The target is a phage protein from a Saprospiraceae bacterium.

Target sequence: MKEPKLFEKAIDWAKKKGFSNIKANTEDYETPVKFARDGEEDQPFIPDITATRLGSKNYVEIALKTDDTARRVSKWKLLSTLAAMKSGKLFLLAPKGHKAFTVDLIKKHHINATVESI

Starting binder, a nanobody numbered sequentially along its chain: QVKLEESGGGLVQAGGSLRLSCAASERSENVLSMAWFRQAPGAEREFVAVIDWSTGTPYYADSVKGRFTISRDNAKVTVYLQMNNLKREDTAVYFCAVLLREIVGGPLGQYAYWGQGTQVTVSS

The predicted pose of the binder on its target:
């Protein structure tokens, strides 16, 4: 679970960008819809934040250097695909020191996403 | 224009099975993913399953895991949804979607197209 302060920053970012109907995997928010990988039903992907803008469905992920790069890549590819189908985007919000890693990761794995600092 | 032709819906008793099909009028090389969504009466359209076209990797909504299987025939540009152990809450119009890579007035992009939907009704 990511720290509540990071969620506060990411939610503030979404509000400033004009997003509404915000769901977030943190206290005081409705949890986003979960996704199951084939064969990993007990470890679902839970988006950090989902939000809408102009009728689009968007996913917002707090992008940190993590232990499980392969699982993160699979999650972001899925969320990018689902966003595109609903006319939205995957946003990757990187705190200081995490942006360069995030940019390199999505380049390497050909993930369609927008990286922004928080 | 991309056309999606869905089939296989109908009336089935609870505990039964149905297989949905959706063929896209598009080259397989342009397909990024194909998916199923559904919309129950009075509800918003919700995700059911998606398959990555290049790898064949499937993902499911938590509510259908273990009961539904998405698969593809790459050559026919066709996606399938095998629905087993159907429940009353599965009653909905099921929509096929395709995500394509294509050029629309500019650089290469990703665009989604939707089918007309096929009704699935689960009775007791």
């Amino acid at each position: 679970m990511k720290e509540p302060k990071l969620f506060e920053k990411a939610i503030d970012w979404a509000k400033k960008k004009g997003f509404s109907n915000i769901k977030a995997n943190t206290e005081d928010y409705e949890t986003p819809v979960k996704f199951a990988r084939d064969g990993e039903e007990d470890q679902p992907f839970i988006p950090d934040i989902t939000a809408t803008r102009l009728g689009s469905k968007n996913y917002v992920e707090i992008a940190l250097k993590t232990d499980d790069t392969a699982r993160r890549v699979s999650k972001w590819k899925l969320l990018s695909t689902l966003a595109a189908m609903k006319s939205g985007k995957l946003f990757l919000l990187a705190p200081k020191g995490h942006k360069a890693f995030t940019v390199d990761l999505i380049k390497k794995h050909h993930i369609n996403a927008t990286v922004e600092s928080i | 224009q991309v056309k999606l032709e869905e089939s296989g819906g109908g009336l089935v008793q609870a505990g039964g099975s149905l297989r949905l099909s959706c063929a896209a009028s598009e080259r397989s090389e342009n397909v990024l993913s194909m998916a199923w969504f559904r919309q129950a009466p009075g509800a918003e359209r919700e995700f059911v399953a998606v398959i990555d076209w290049s790898t064949g990797t499937p993902y499911y909504a938590d509510s259908v895991k273990g009961r539904f299987t998405i698969s593809r025939d790459n050559a026919k540009v066709t996606v399938y949804l095998q629905m087993n152990n159907l429940k009353r809450e599965d009653t909905a119009v099921y929509f096929c979607a395709v995500l394509l890579r294509e050029i629309v007035g500019g650089p290469l992009g990703q665009y989604a197209y939707w089918g007309q939907g096929t009704q699935v009704t689960v009775s007791s």

All structures and binding outcomes here are computed predictions, not laboratory measurements.

## Mutant 1

Problem: If V50→A + L99→F were the only difference from the starting binder, would predicted binding stay the same?

Solution: No, it would fall sharply. Originally, V50 in CDR2 rests against target L82, and L99 in CDR3 against T81, A84 and M85, all helical residues. The mutant has no reliable pose. Alanine may leave a gap, or phenylalanine may crowd the helix.

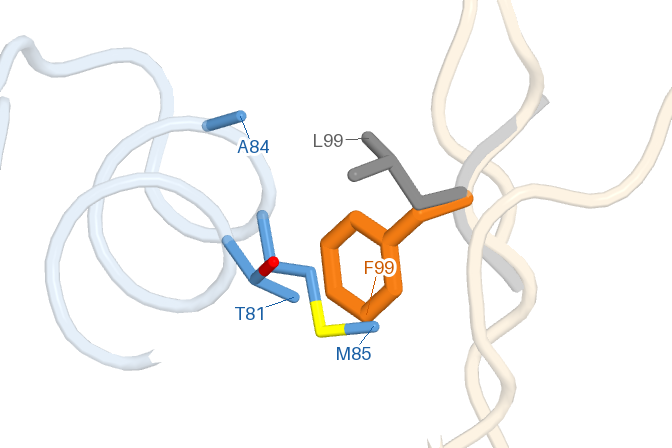
L99→F overlaid on the starting pose near target T81, A84 and M85, with the old side chain gray, the new orange and the target blue. In every panel, a dashed line is a polar contact in that particular model; the description keeps to bonds found in a majority of the models.

## Mutant 2

Problem: Up, down or flat: predicted binding after M34→I + Y59→D?

Solution: Far down. In the incumbent (the best design so far), CDR1's M34 only grazes target M85, while CDR2's Y59 lies against target R37, F45 and L78. The mutant cannot be placed confidently. Aspartate may suit that largely oily patch poorly, but either edit could be responsible.

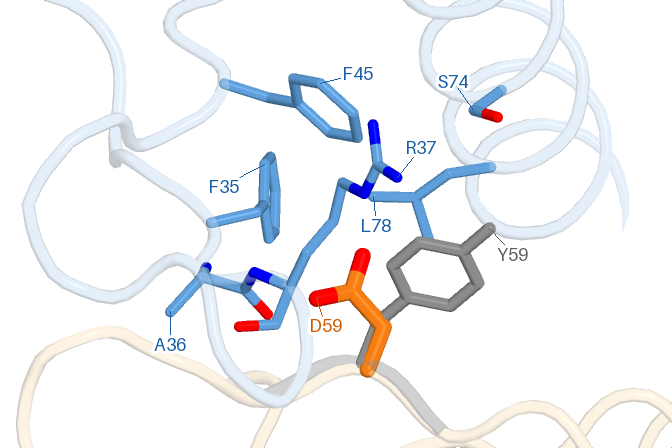
Y59→D overlaid on the incumbent's pose near target R37, F45 and L78.

## Mutant 3

Problem: Does V31→I strengthen predicted binding?

Solution: No, it stays about the same. Neither side chain at this CDR1 position keeps steady contact with the target, so the extra carbon presumably has nothing to grip.

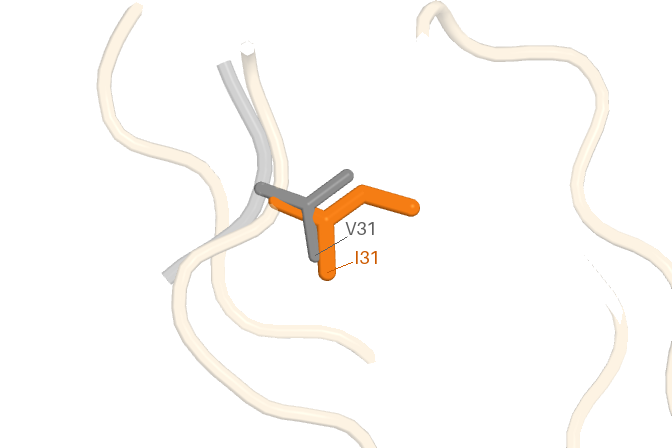
V31→I, with no target residue near enough to draw.

## Mutant 4

Problem: Would one expect the A35→D mutant to bind less well than the incumbent?

Solution: Yes, weaker binding is expected. This CDR1 position meets target M85 before and after, and binder D62 gains contact with target K34. Placing a charge against hydrophobic methionine probably costs more than that gain repays.

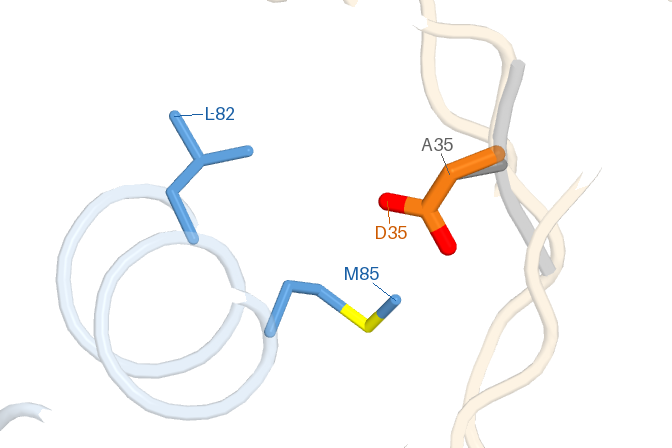
A35→D beside target L82 and M85.

## Mutant 5

Problem: Is the S33→M + A112→P mutant predicted to bind more tightly than the incumbent?

Solution: No, much more weakly. In CDR1, methionine settles against target T81, which serine only brushed, and binder P58 gains a backbone hydrogen bond with target D38. In CDR3, however, A112's firm contact with target M85 dwindles to a light touch on A84 and M85. That loosening may be the cause, though neither edit is tested alone.

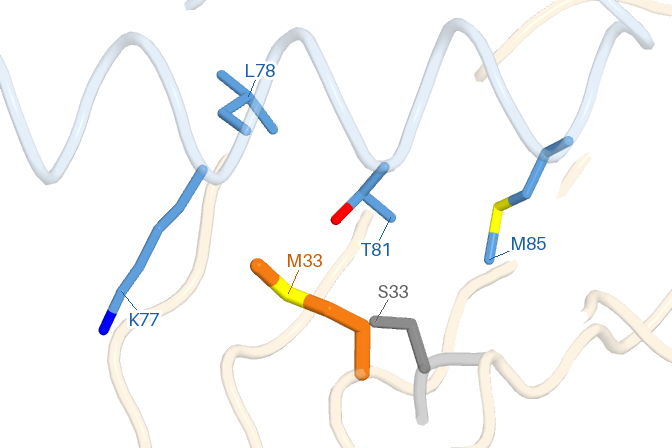
S33→M near target T81 and M85.

## Mutant 6

Problem: If Y59→N were the only change to the incumbent, would predicted binding stay the same?

Solution: Yes, roughly. The small, polar asparagine keeps target L78 but gives up R37 and F45. The contacts do not explain why this costs so little. The incumbent retains tyrosine.

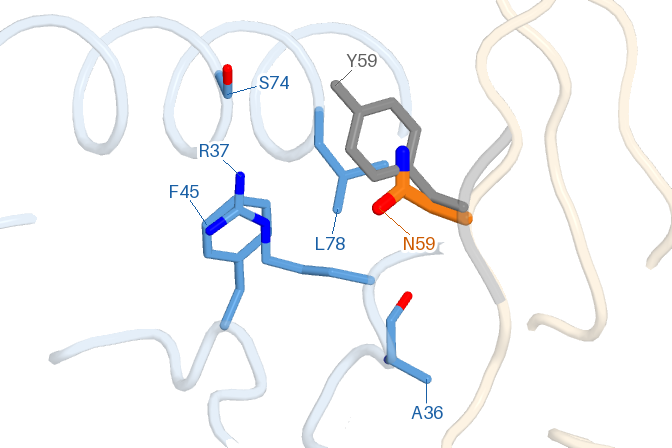
Y59→N near target R37, F45 and L78.

## Mutant 7

Problem: Up, down or flat: predicted binding after A112→F?

Solution: Far down. Alanine fits against target M85, whereas phenylalanine yields no dependable pose. Both are hydrophobic, so the likely trouble is too little room for a ring.

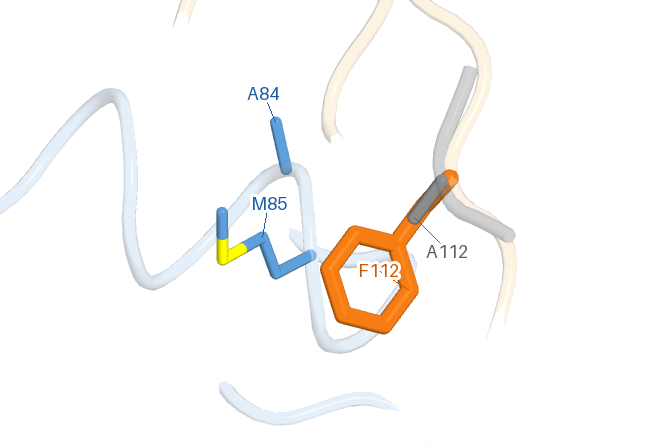
A112→F overlaid on the incumbent's pose beside target A84 and M85.

## Mutant 8

Problem: Does Q110→E + Y111→E strengthen predicted binding?

Solution: Yes, and this mutant becomes the incumbent. In CDR3, position 110 skims target A84 and N112 before and after, and position 111 makes no lasting contact either way. Added negative charge might complement the lysine-rich target, but the contacts reveal no cause, and neither edit can be credited alone.

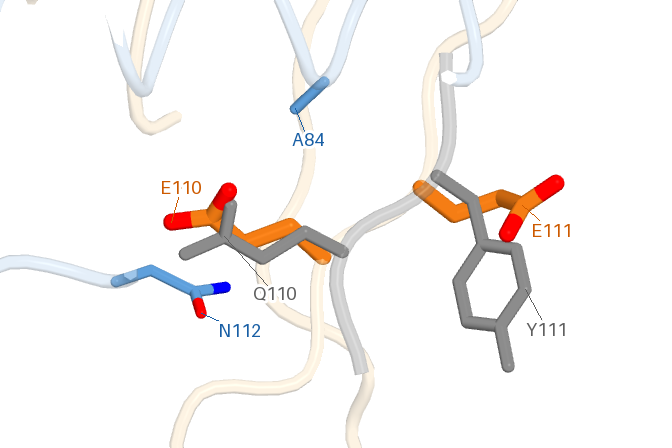
Q110→E + Y111→E near target A84 and N112.

## Mutant 9

Problem: Would one expect the Y59→F + A97→I mutant to bind less well than the incumbent?

Solution: Yes, weaker binding is expected. Phenylalanine keeps tyrosine's contacts with target R37, F45 and L78. In CDR3, isoleucine presses on target M85, which alanine hardly reached, and binder E110 gains a hydrogen bond to target N112. Yet binder V50 and W114 lose target L82 and K86, respectively. Extra bulk may lever the helix away, though the missing tyrosine hydroxyl could also matter.

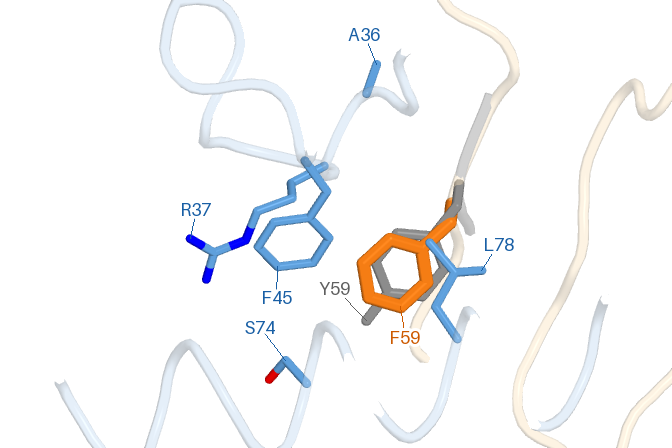
Y59→F near target R37, F45 and L78.

## Mutant 10

Problem: Is the Y59→V + A112→D mutant predicted to bind more tightly than the incumbent?

Solution: No, far more weakly, and no trustworthy pose emerges. Valine may be too short to cover target R37, F45 and L78, while aspartate puts a charge where alanine met target M85. Either could be damaging.

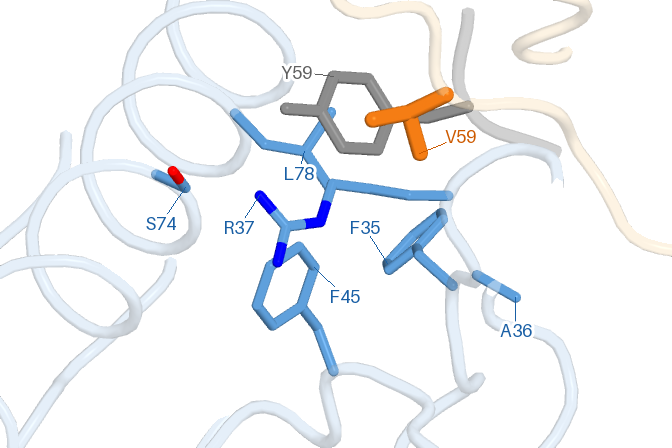
Y59→V overlaid on the incumbent's pose near target R37, F45 and L78.

## Mutant 11

Problem: If P58→A were the only change to the incumbent, would predicted binding stay the same?

Solution: No, it would rise, so the edit joins both glutamates in the new incumbent. Proline, in CDR2, only grazes target R37 and D38. Alanine forms a backbone-to-backbone hydrogen bond with D38, and framework K65 gains contact with target E41. Removing proline's ring plausibly lets the backbone settle against this target loop.

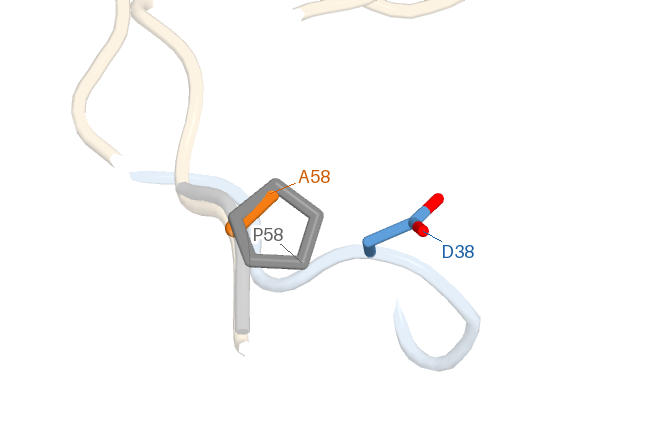
P58→A beside target D38.

## Mutant 12

Problem: Up, down or flat: predicted binding after Y59→I?

Solution: Far down. Isoleucine keeps target L78 but loses R37 and F45. Binder V50 also leaves target L82, while binder D62 picks up target K34. Asparagine shed the same R37 and F45 contacts with little effect, so the wider shift may matter more here.

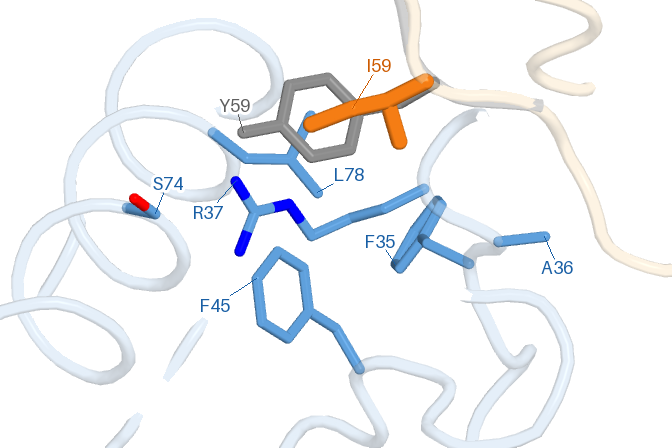
Y59→I near target R37, F45 and L78.

## Mutant 13

Problem: Does L99→Q strengthen predicted binding?

Solution: No, it becomes much weaker. Glutamine still touches target T81 and adds a hydrogen bond to it, but abandons A84 and M85. Binder V50 loses target L82 too. The polar bond apparently cannot replace leucine's hydrophobic fit along the helix.

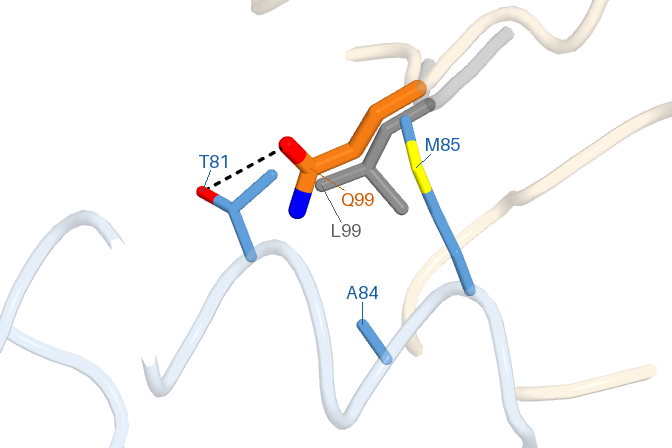
L99→Q beside target T81, A84 and M85.

## Mutant 14

Problem: Would one expect the Y59→L mutant to bind less well than the incumbent?

Solution: Yes, much weaker binding is expected. Leucine retains target R37, F45 and L78 and even adds F35, so contacts alone do not account for the drop. A branched side chain may fit less well than a flat one such as tyrosine's ring or asparagine's amide.

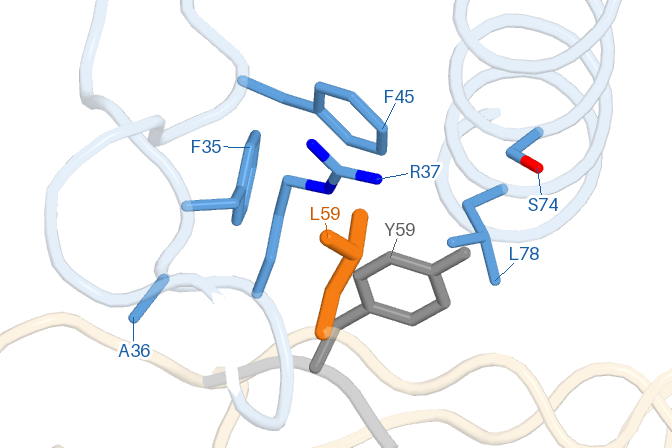
Y59→L near target F35, R37, F45 and L78.

## Mutant 15

Problem: Is the Y59→I + L108→V mutant predicted to bind more tightly than the incumbent?

Solution: No, far more weakly. Isoleucine holds target F45 and L78 but not R37, and binder V50 again loses target L82. In CDR3, valine gives up leucine's faint touch on target H110 and N112. Y59→I alone is already very costly, so the effect of L108→V is unclear.

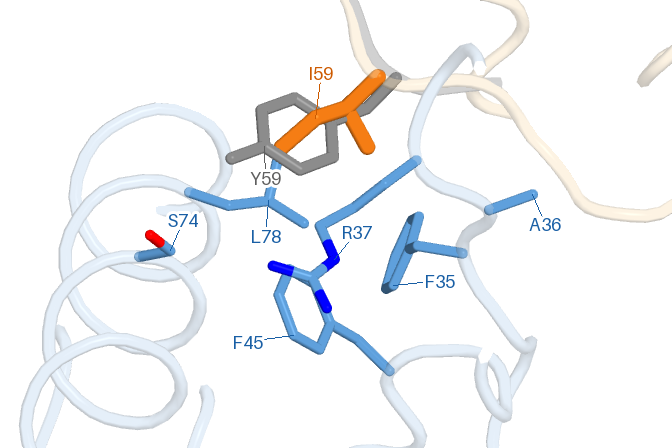
Y59→I near target R37, F45 and L78.

## Mutant 16

Problem: If Y59→T were the only change to the incumbent, would predicted binding stay the same?

Solution: No, it would fall. Threonine keeps target R37 and L78 and trades F45 for F35, while binder Y60 loses target D38. Its short, branched shape may fill the site poorly.

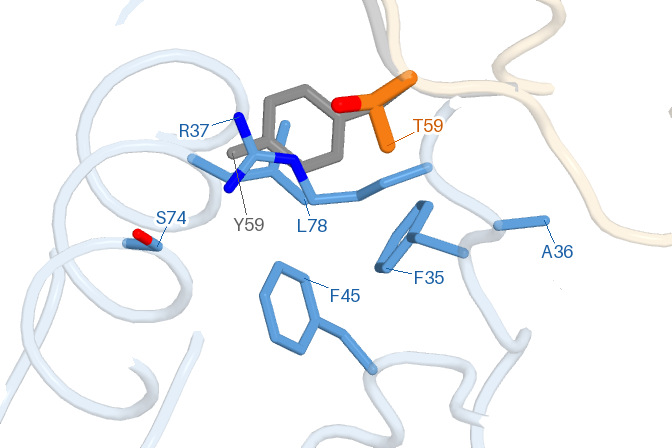
Y59→T near target F35, R37, F45 and L78.

## What the target wants

The best design carries P58→A + Q110→E + Y111→E. It has a confidently modelled interface and is predicted to bind far better than the starting binder.

Final sequence: QVKLEESGGGLVQAGGSLRLSCAASERSENVLSMAWFRQAPGAEREFVAVIDWSTGTAYYADSVKGRFTISRDNAKVTVYLQMNNLKREDTAVYFCAVLLREIVGGPLGEEAYWGQGTQVTVSS

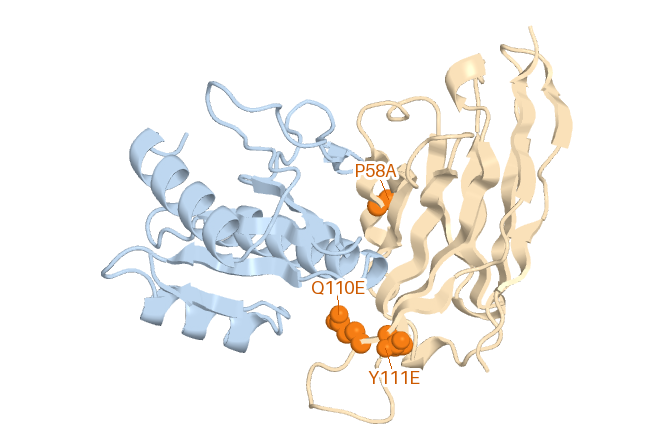
The whole final complex, with the target pale blue, the binder pale orange and the changed side chains as orange spheres.

The predictions favor a close hydrophobic fit around the target helix bearing L82 and M85. Binder A35, F37, L99, A112 and W114 surround M85, while F47 and V50 cover L82. They favor small, nonpolar residues at binder positions 35 and 112, and leucine at 99. Charge at 35, a bulky ring at 112 and a polar amide at 99 are best avoided.

Along the target's strand and adjoining loop, the predictions favor backbone hydrogen bonds, from binder Y60 to A36 and binder A58 to D38, with binder K65 reaching E41. Alanine is preferred to proline at 58. Tyrosine remains the choice at 59, against target R37, F45 and L78. Asparagine is tolerated there in the starting binder, but isoleucine, leucine and threonine are disfavored. At the binder's periphery, the E110 and E111 pair is favored, for reasons that remain uncertain.